# Mutating a nanobody against a bacterial oxidoreductase

The target is a bacterial NADP-dependent oxidoreductase domain-containing protein, possibly just one domain of it.

Target sequence: MRAVLFKNGRRVCPIGQGTYLMGRRRSEEVRALRRGVELGMEVIDTAEMYGTEDLVGEAVRGCRERAFLVSKVLPENADYAGTKRACEGSLRRLGTDYIDLYLLHWKGSFPISETVRAMAELKREERSMWRKISAALMWS

Starting nanobody, numbered sequentially along the chain: QVQLVESGGGLVQAEGSLRLSCLVSGDIPELLYVGWYRQAPGKQREFVARIEGVNKKKYADSVRGRFTISKDNSKKTLYLQMGSLQPEDTAVYYCRLLYFGDYWGQGTQVTVSS

Folding the sequences together gives this model.
């Protein structure tokens, strides 16, 4: 059963475009991501871990509002202050002032409550739009 | 079970070179967030170099230009080519992998004599 995602009251297909292992053919990969958005695969999945946030940023330049960007903080960075710093880094690499869904990539050694508290602040600052910020969606 | 085993450490004179290796065993399909840290006696462990994703490389300022990180994913091996070594590079060097877990090797000693 697929989850349902919404952006601005519009349903977004949750099966989109992964960026895992991208980076070897940057120009082709950027074009493919942009084409996917045009064809209705508007979710783009990236992460700190993948090293593809700057590539994704290039792909959505000029069409950011059409894309549904997912990124993820590494557990090693995921105490309260670390989560906020990691999000700022992700925003900078993506070239945008918000992320549609921001996740903890997997459970690490920091208490999940610290991560959740930081994500709540980021949402209040409108740096992350999330529906599934709950720690229960932090998949291992 | 994931294991990281470093090798290639030893004693070298200043301005010398060493190549460290880290063999990753276990069910790891790709080395995507993998790097080197070091710890000198009486000091905190510090970042040396890391690969992020398929080809992005980051270096600590103290080693930039002298050290080169690389990997061979088919052999599940991470490398650190260390050049222009100085006594300040003396430390135990650790391999680290982040992949749905946080894995460290046992370390390999590098000693740079003047």
């Amino acid at each position: 059963m697929r989850a349902v995602l919404f952006k601005n009251g519009r349903r977004v297909c949750p099966i989109g475009q992964g960026t895992y292992l991208m980076g070897r053919r940057r120009s082709e990969e950027v074009r493919a991501l942009r084409r996917g958005v045009e064809l209705g695969m508007e979710v783009i999945d990236t992460a700190e871990m993948y090293g593809t946030e700057d590539l994704v940023g290039e792909a959505v330049r000029g069409c950011r509002e059409r894309a549904f960007l997912v990124s993820k903080v590494l557990p090693e960075n995921a105490d309260y202050a670390g989560t906020k710093r990691a999000c700022e880094g992700s925003l900078r690499r993506l070239g945008t002032d918000y992320i549609d869904l921001y996740l903890l990539h997997w459970k690490g050694s920091f208490p999940i409550s610290e991560t959740v508290r930081a994500m709540a602040e980021l949402k209040r600052e409108e740096r992350s739009m999330w529906r599934k910020i709950s720690a229960a969606l932090m998949w291992s | 079970q994931v294991q990281l085993v470093e090798s290639g450490g030893g004693l070298v004179q200043a301005e010398g070179s060493l190549r460290l290796s880290c063999l990753v065993s276990g069910d790891i399909p790709e080395l995507l967030y993998v790097g080197w840290y070091r710890q000198a006696p009486g000091k905190q462990r510090e970042f040396v170099a890391r690969i992020e994703g398929v080809n992005k490389k980051k270096y600590a300022d103290s080693v930039r230009g002298r050290f080169t990180i690389s990997k061979d994913n088919s052999k599940k091996t991470l490398y650190l080519q260390m050049g222009s070594l100085q006594p300040e590079d003396t430390a135990v060097y650790y391999c680290r992998l982040l992949y749905f877990g946080d894995y460290w090797g046992q370390g390999t000693q590098v000693t740079v004599s003047s």

Every structure and binding effect here is a computed guess, presumably a reasonable one, and none has been measured.

## CDR3 and its surroundings

Problem: In the binder's CDR3, R96 forms a salt bridge with the target's E76, and F100 rests against the target's H105 and W106. What do R96K and F100P do together?

Solution: The pair is predicted to be strongly deleterious, and the mutant cannot be placed reliably on the target. Lysine keeps the charge, whereas proline removes an aromatic ring and constrains the backbone, making F100P the likelier cause.

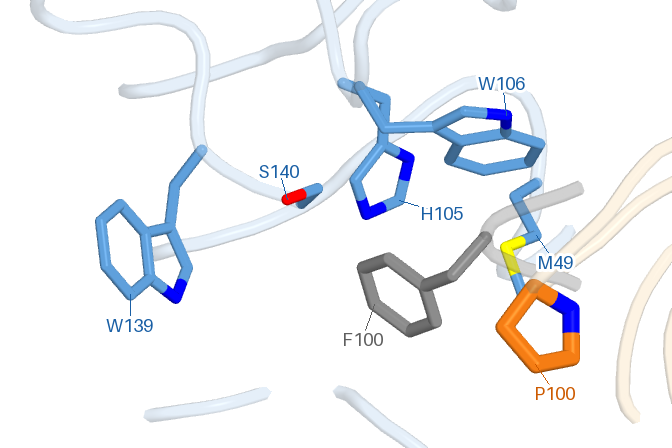
F100P laid onto the parent's pose near M49, H105 and W106, with the old side chain gray, the new one orange and target residues blue. These views use one predicted model apiece and draw its polar contacts as dashes; the text goes by what most predictions agree on, which may be fewer bonds.

Problem: The binder's L32, in CDR1, touches the target's Y20, L21 and M49, while L98, in CDR3, touches L74, E76 and W106. How do L32I and L98M fare alongside F100P?

Solution: Again the prediction is strongly deleterious, with no dependable pose. Both leucine replacements stay hydrophobic, so suspicion falls on the recurring proline.

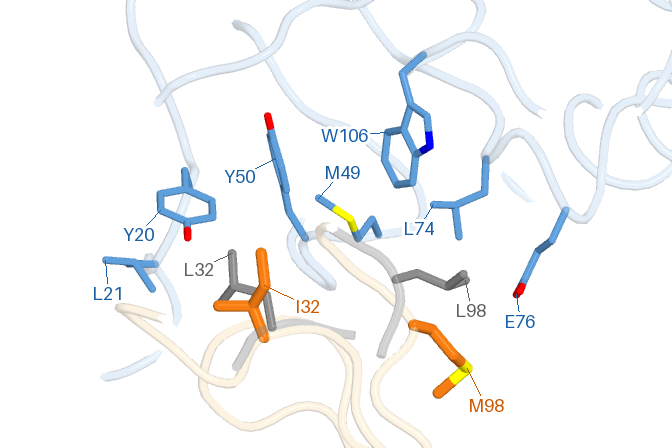
L32I and L98M with target residues including Y20, M49, L74 and W106.

## CDR2 and the flanking loops

Problem: The binder's E30, in CDR1, lies against the target's L21. In CDR2, G53 grazes the target's M49, Y50 and G51, and N55 hydrogen bonds to the backbone of its G23. What follows from E30K, G53L and N55Q?

Solution: This mutant is predicted to be strongly deleterious, and its placement is uncertain. Leucine may not fit where glycine sat, but the charge reversal or the longer amide could also be responsible.

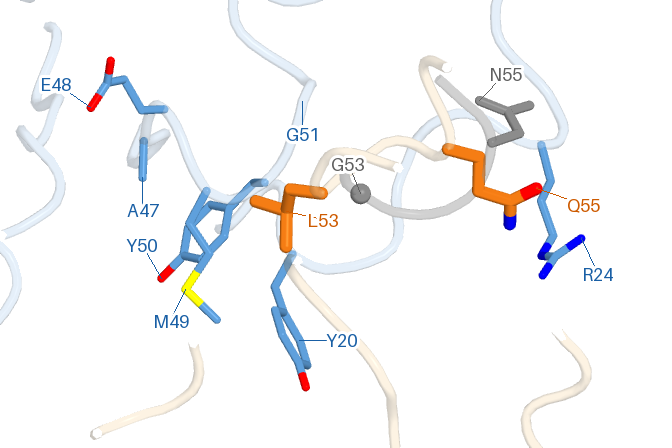
G53L and N55Q laid onto the parent's pose near the target's R24, M49, Y50 and G51.

Problem: The binder's E52, in CDR2, only brushes the target's M49, Y50 and G51, while L98 sits against L74, E76 and W106. What about E52I with L98M?

Solution: The combination is predicted to be beneficial and becomes the parent. I52 still makes only light contact, now also with the target's E48. M98 keeps E76 and W106 but leaves L74, and the binder's Y33 gains a hydrogen bond to E76. Removing a negative charge near E48 may help, as may flexible methionine packing, but their effects cannot be separated.

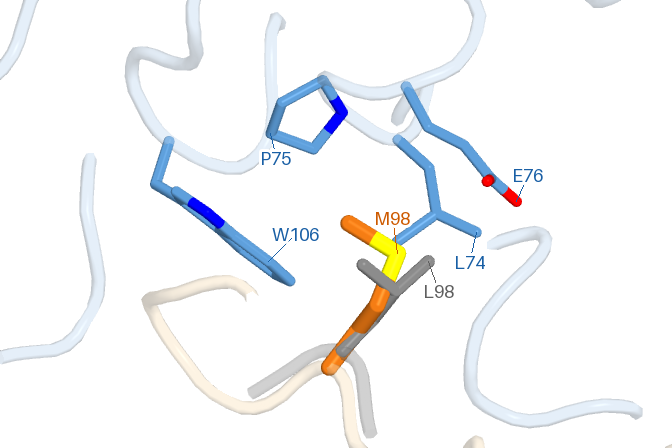
L98M beside the target's L74, P75, E76 and W106.

## CDR3 near E76 and W106

Problem: The binder's R96 pairs with the target's E76, M98 touches E76 and W106, and G101 skims W106. How does the loop respond to R96K, M98I and G101F?

Solution: A strongly deleterious effect is predicted, without a trustworthy pose. Branched isoleucine may fit poorly at 98, or phenylalanine may deny the loop a shape that glycine allows.

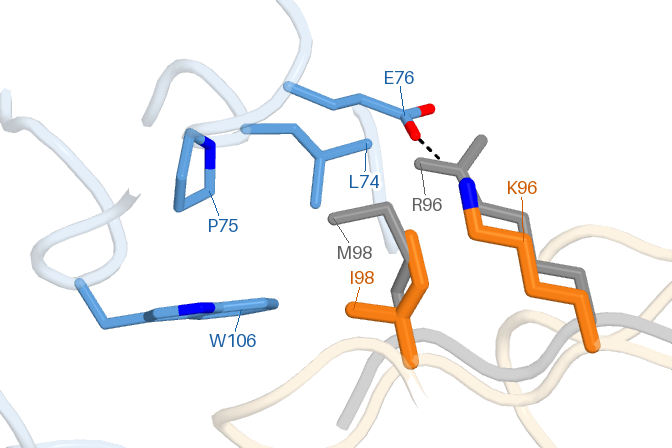
M98I and R96K near the target's L74, E76 and W106.

Problem: In this parent, the binder's F100 contacts the target's H105, W106 and W139, and R96 still pairs with E76. What do R96K and F100P do here?

Solution: They are predicted to be strongly deleterious. K96 preserves the salt bridge, but P100 has no lasting contact with the target, and the binder's M98 loses W106. This points to lost packing around W106 as the problem.

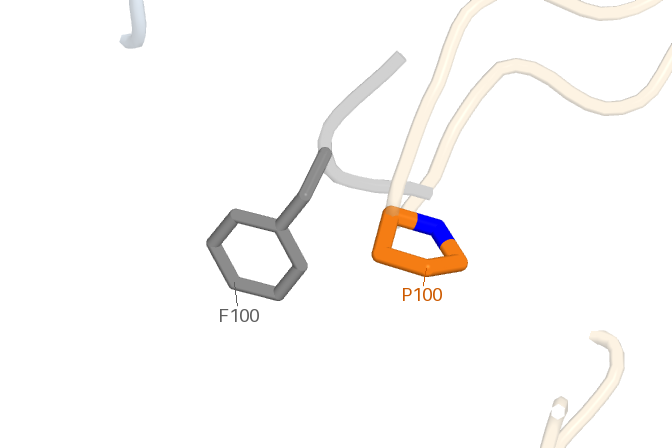
F100P with the old binder laid onto the new pose, where no target residue is close enough to draw.

## CDR1 and CDR3

Problem: The binder's E30 meets the target's L21, L32 meets Y20 and M49, and D102, in CDR3, has no consistent partner. What is the effect of E30Y, L32V and D102E?

Solution: The trio is predicted to be deleterious. Y30 and V32 keep the same partners, and E102 finds none, so the contacts do not explain the result. Valine may simply fill the space less well.

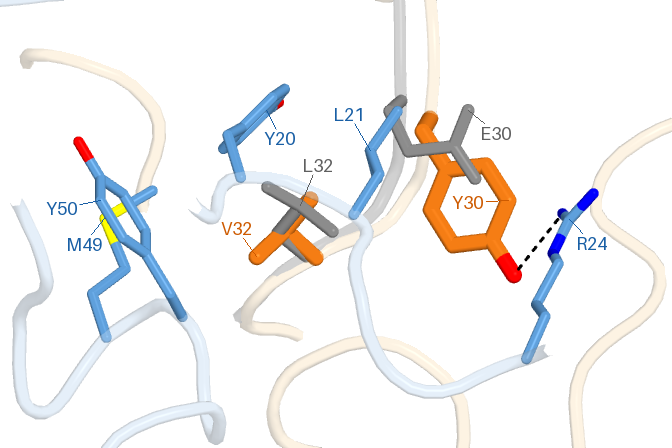
L32V and E30Y near the target's Y20, L21 and M49.

Problem: With the binder's E30 on the target's L21, and F100 on H105, W106 and W139, what comes of combining E30Y and F100P?

Solution: The predicted effect is strongly deleterious, and no convincing pose emerges. Tyrosine kept its L21 contact in the previous mutant, so proline is again the main suspect.

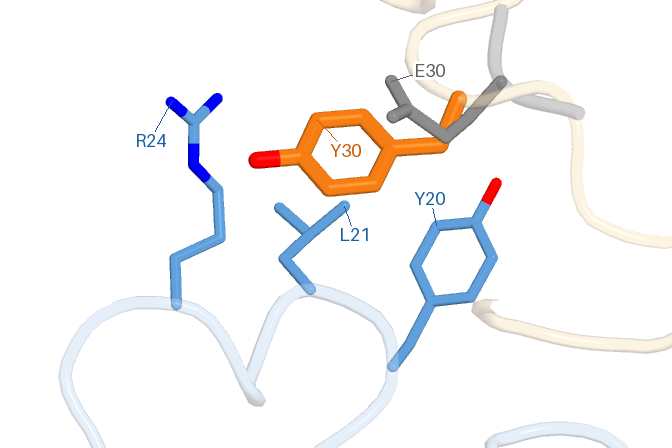
E30Y beside the target's Y20, L21 and R24.

Problem: The binder's P29, in CDR1, lightly touches the target's Y20, and F100 lies against H105, W106 and W139. How do P29W and F100L fare?

Solution: Together they are predicted to be strongly deleterious. W29 finds no stable contact and L100 merely grazes the target's W106, although the binder's M98 picks up L74. Leucine is hydrophobic but probably cannot replace a flat ring among these aromatic side chains.

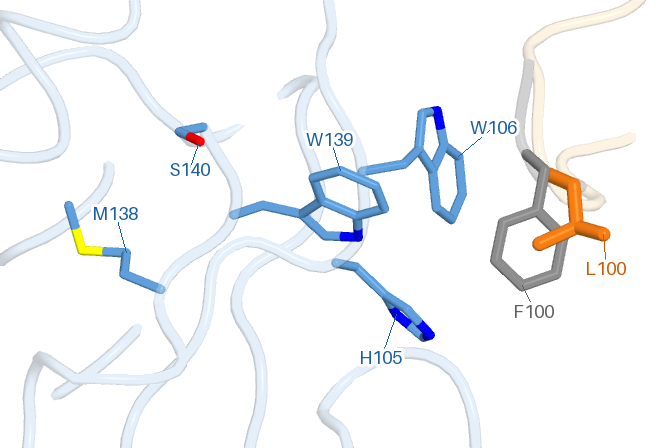
F100L near the target's H105, W106 and W139.

Problem: Along the binder's CDR1, P29 brushes the target's Y20, E30 touches L21, and L32 touches Y20 and M49. What happens with P29D, E30Y and L32I?

Solution: These mutations are predicted to be beneficial, and all are carried into the new parent. D29 packs against the target's Y20 and hydrogen bonds to it, Y30 and I32 keep their partners, and the binder's F100 gains M49. Aspartate is a good acceptor for a tyrosine hydroxyl, so the new bond is a plausible reason, though no mutant isolates it.

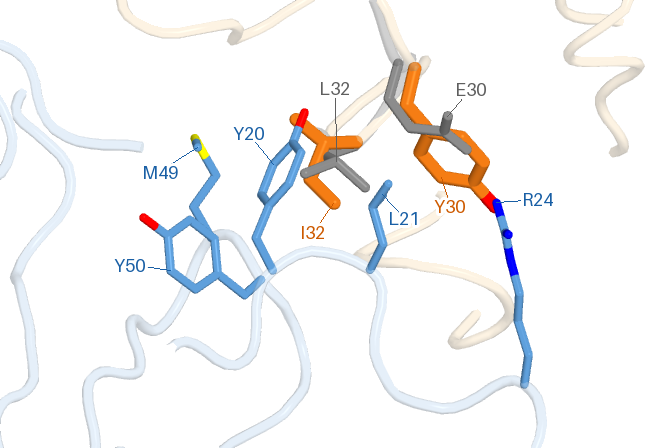
L32I and E30Y with the target's Y20, L21, M49 and Y50.

Problem: The binder's F100 now spans the target's M49, H105 and W106, while D102 remains without a partner. What do F100P and D102E do?

Solution: The pair is predicted to be deleterious. Neither new residue holds a contact, and the binder's D29 loses the target's Y20. The binder's I52 gains M49 and its Y99 gains M49 and W106, apparently too little to compensate.

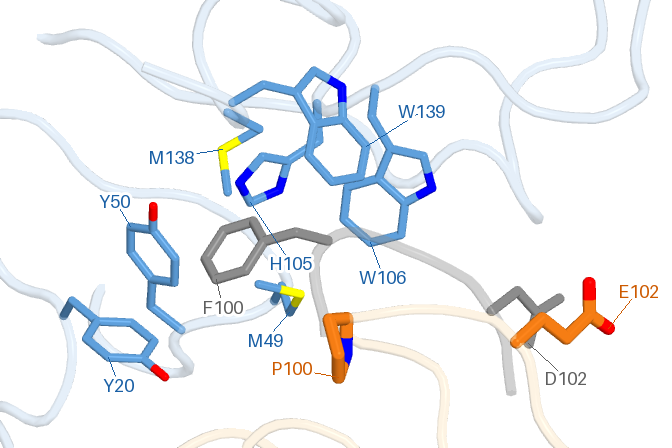
F100P and D102E with target residues including Y20, M49, H105 and W106.

## Charged and aromatic contacts across the loops

Problem: The binder's K56, in CDR2, forms a salt bridge with the target's D54 and lies against G51, hydrogen bonding to its backbone, though the positive R26 is close. The binder's G101 skims W106. What about K56Y with G101I?

Solution: This is predicted to be strongly deleterious, leaving the pose unresolved. Tyrosine cannot make the salt bridge, and isoleucine adds bulk in place of glycine. Either could be enough.

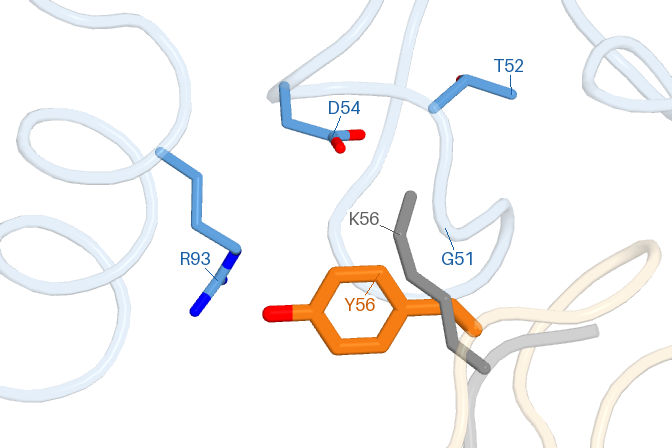
K56Y near the target's G51, T52, D54 and R93.

Problem: The binder's Y30 rests on the target's L21, and Y99, in CDR3, just reaches Y20. What results from Y30N and Y99D?

Solution: The prediction is deleterious. N30 still touches the target's L21, D99 grazes M49 and W106, and the binder's I32 gains L21. However, the binder's D29 loses Y20 and M98 loses W106. The tyrosine rings may help position their neighbors.

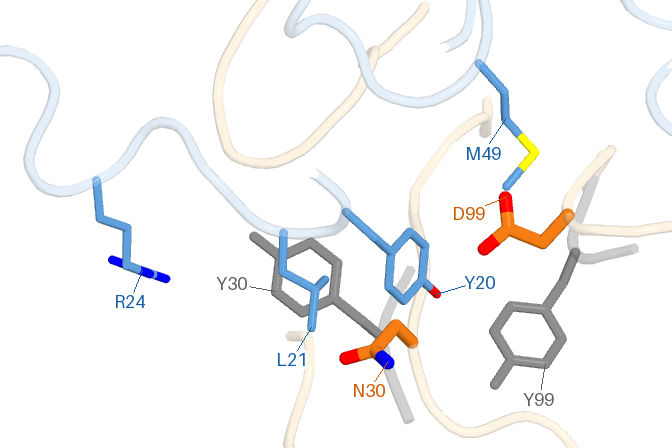
Y30N and Y99D near the target's Y20, L21 and M49.

Problem: The binder's F100 contacts the target's M49, H105 and W106, and G101 lightly touches W106. How do F100Y and G101L compare?

Solution: They are predicted to be strongly deleterious. Y100 stays against the target's W106 and adds a backbone hydrogen bond to it, but gives up M49 and H105. L101 only brushes W106, and the binder's I52 gains M49. The added hydroxyl or the loss of glycine may shift the ring.

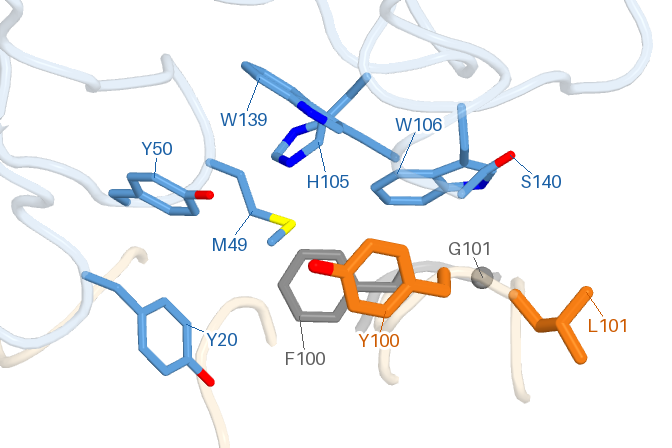
F100Y and G101L with target residues including M49, H105 and W106.

Problem: The binder's R96 is paired with the target's E76, and D102 has no regular contact. What do R96K and D102E do together?

Solution: This pair is predicted to be beneficial and is carried forward. K96 keeps the salt bridge, while E102 comes near the like-charged E76, so the contacts do not explain the gain. Both mutations appeared in deleterious mutants earlier, which suggests that their companions did the damage there.

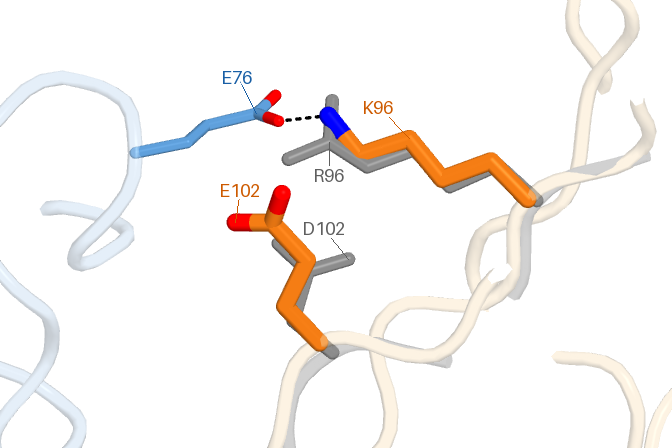
R96K and D102E beside the target's E76.

Problem: The binder's G53 grazes the target's M49 and Y50, and F100 sits against M49, H105 and W106. What is the effect of G53R and F100W?

Solution: The mutant is predicted to be strongly deleterious and has no reliable pose. Both side chains grow, so crowding at either site is plausible.

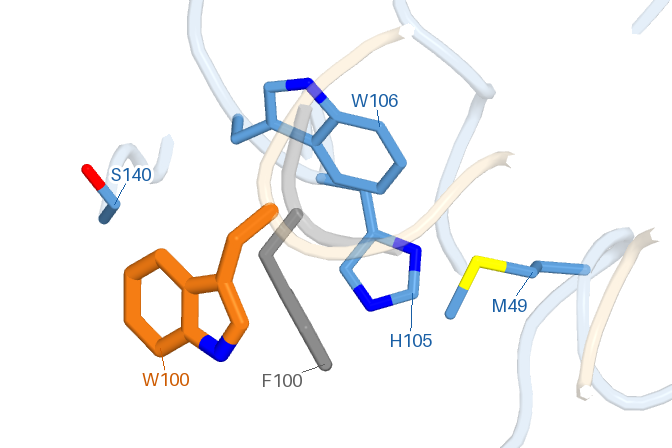
F100W laid onto the parent's pose near the target's M49, H105 and W106.

## What this target wants

The best design carries P29D, E30Y, L32I, E52I, R96K, L98M and D102E. It is predicted to be a large improvement on the start, and its interface is modelled with confidence.

Its sequence: QVQLVESGGGLVQAEGSLRLSCLVSGDIDYLIYVGWYRQAPGKQREFVARIIGVNKKKYADSVRGRFTISKDNSKKTLYLQMGSLQPEDTAVYYCKLMYFGEYWGQGTQVTVSS

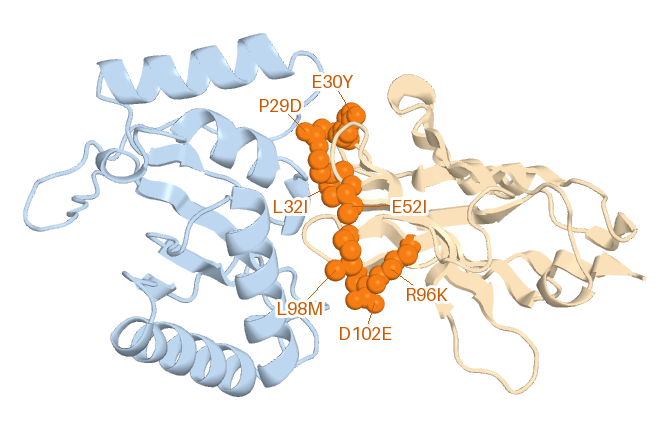
The whole final complex, with the target pale blue, the binder pale orange and side chains that differ from the start as orange spheres.

In CDR1, the predictions favor a hydrogen bond acceptor at 29 for the target's Y20, tyrosine at 30 against L21, and isoleucine at 32 against Y20, M49 and Y50. The binder's Y33, never mutated, touches M49 and L74 and hydrogen bonds to E76.

In CDR2, they favor isoleucine at 52 and a positive side chain at 56 for the target's D54. The binder's V54, also untested, covers L21 and R24.

In CDR3, they favor a positive charge at 96 for the target's E76, methionine at 98 against L74, E76 and W106, and phenylalanine at 100 across M49, H105 and W106.

The predictions argue against replacing the binder's F100, whether with proline, leucine, tyrosine or tryptophan, and against putting bulky residues in place of its G53 or G101. Those changes always came with other mutations, but every mutant containing one is predicted to be deleterious.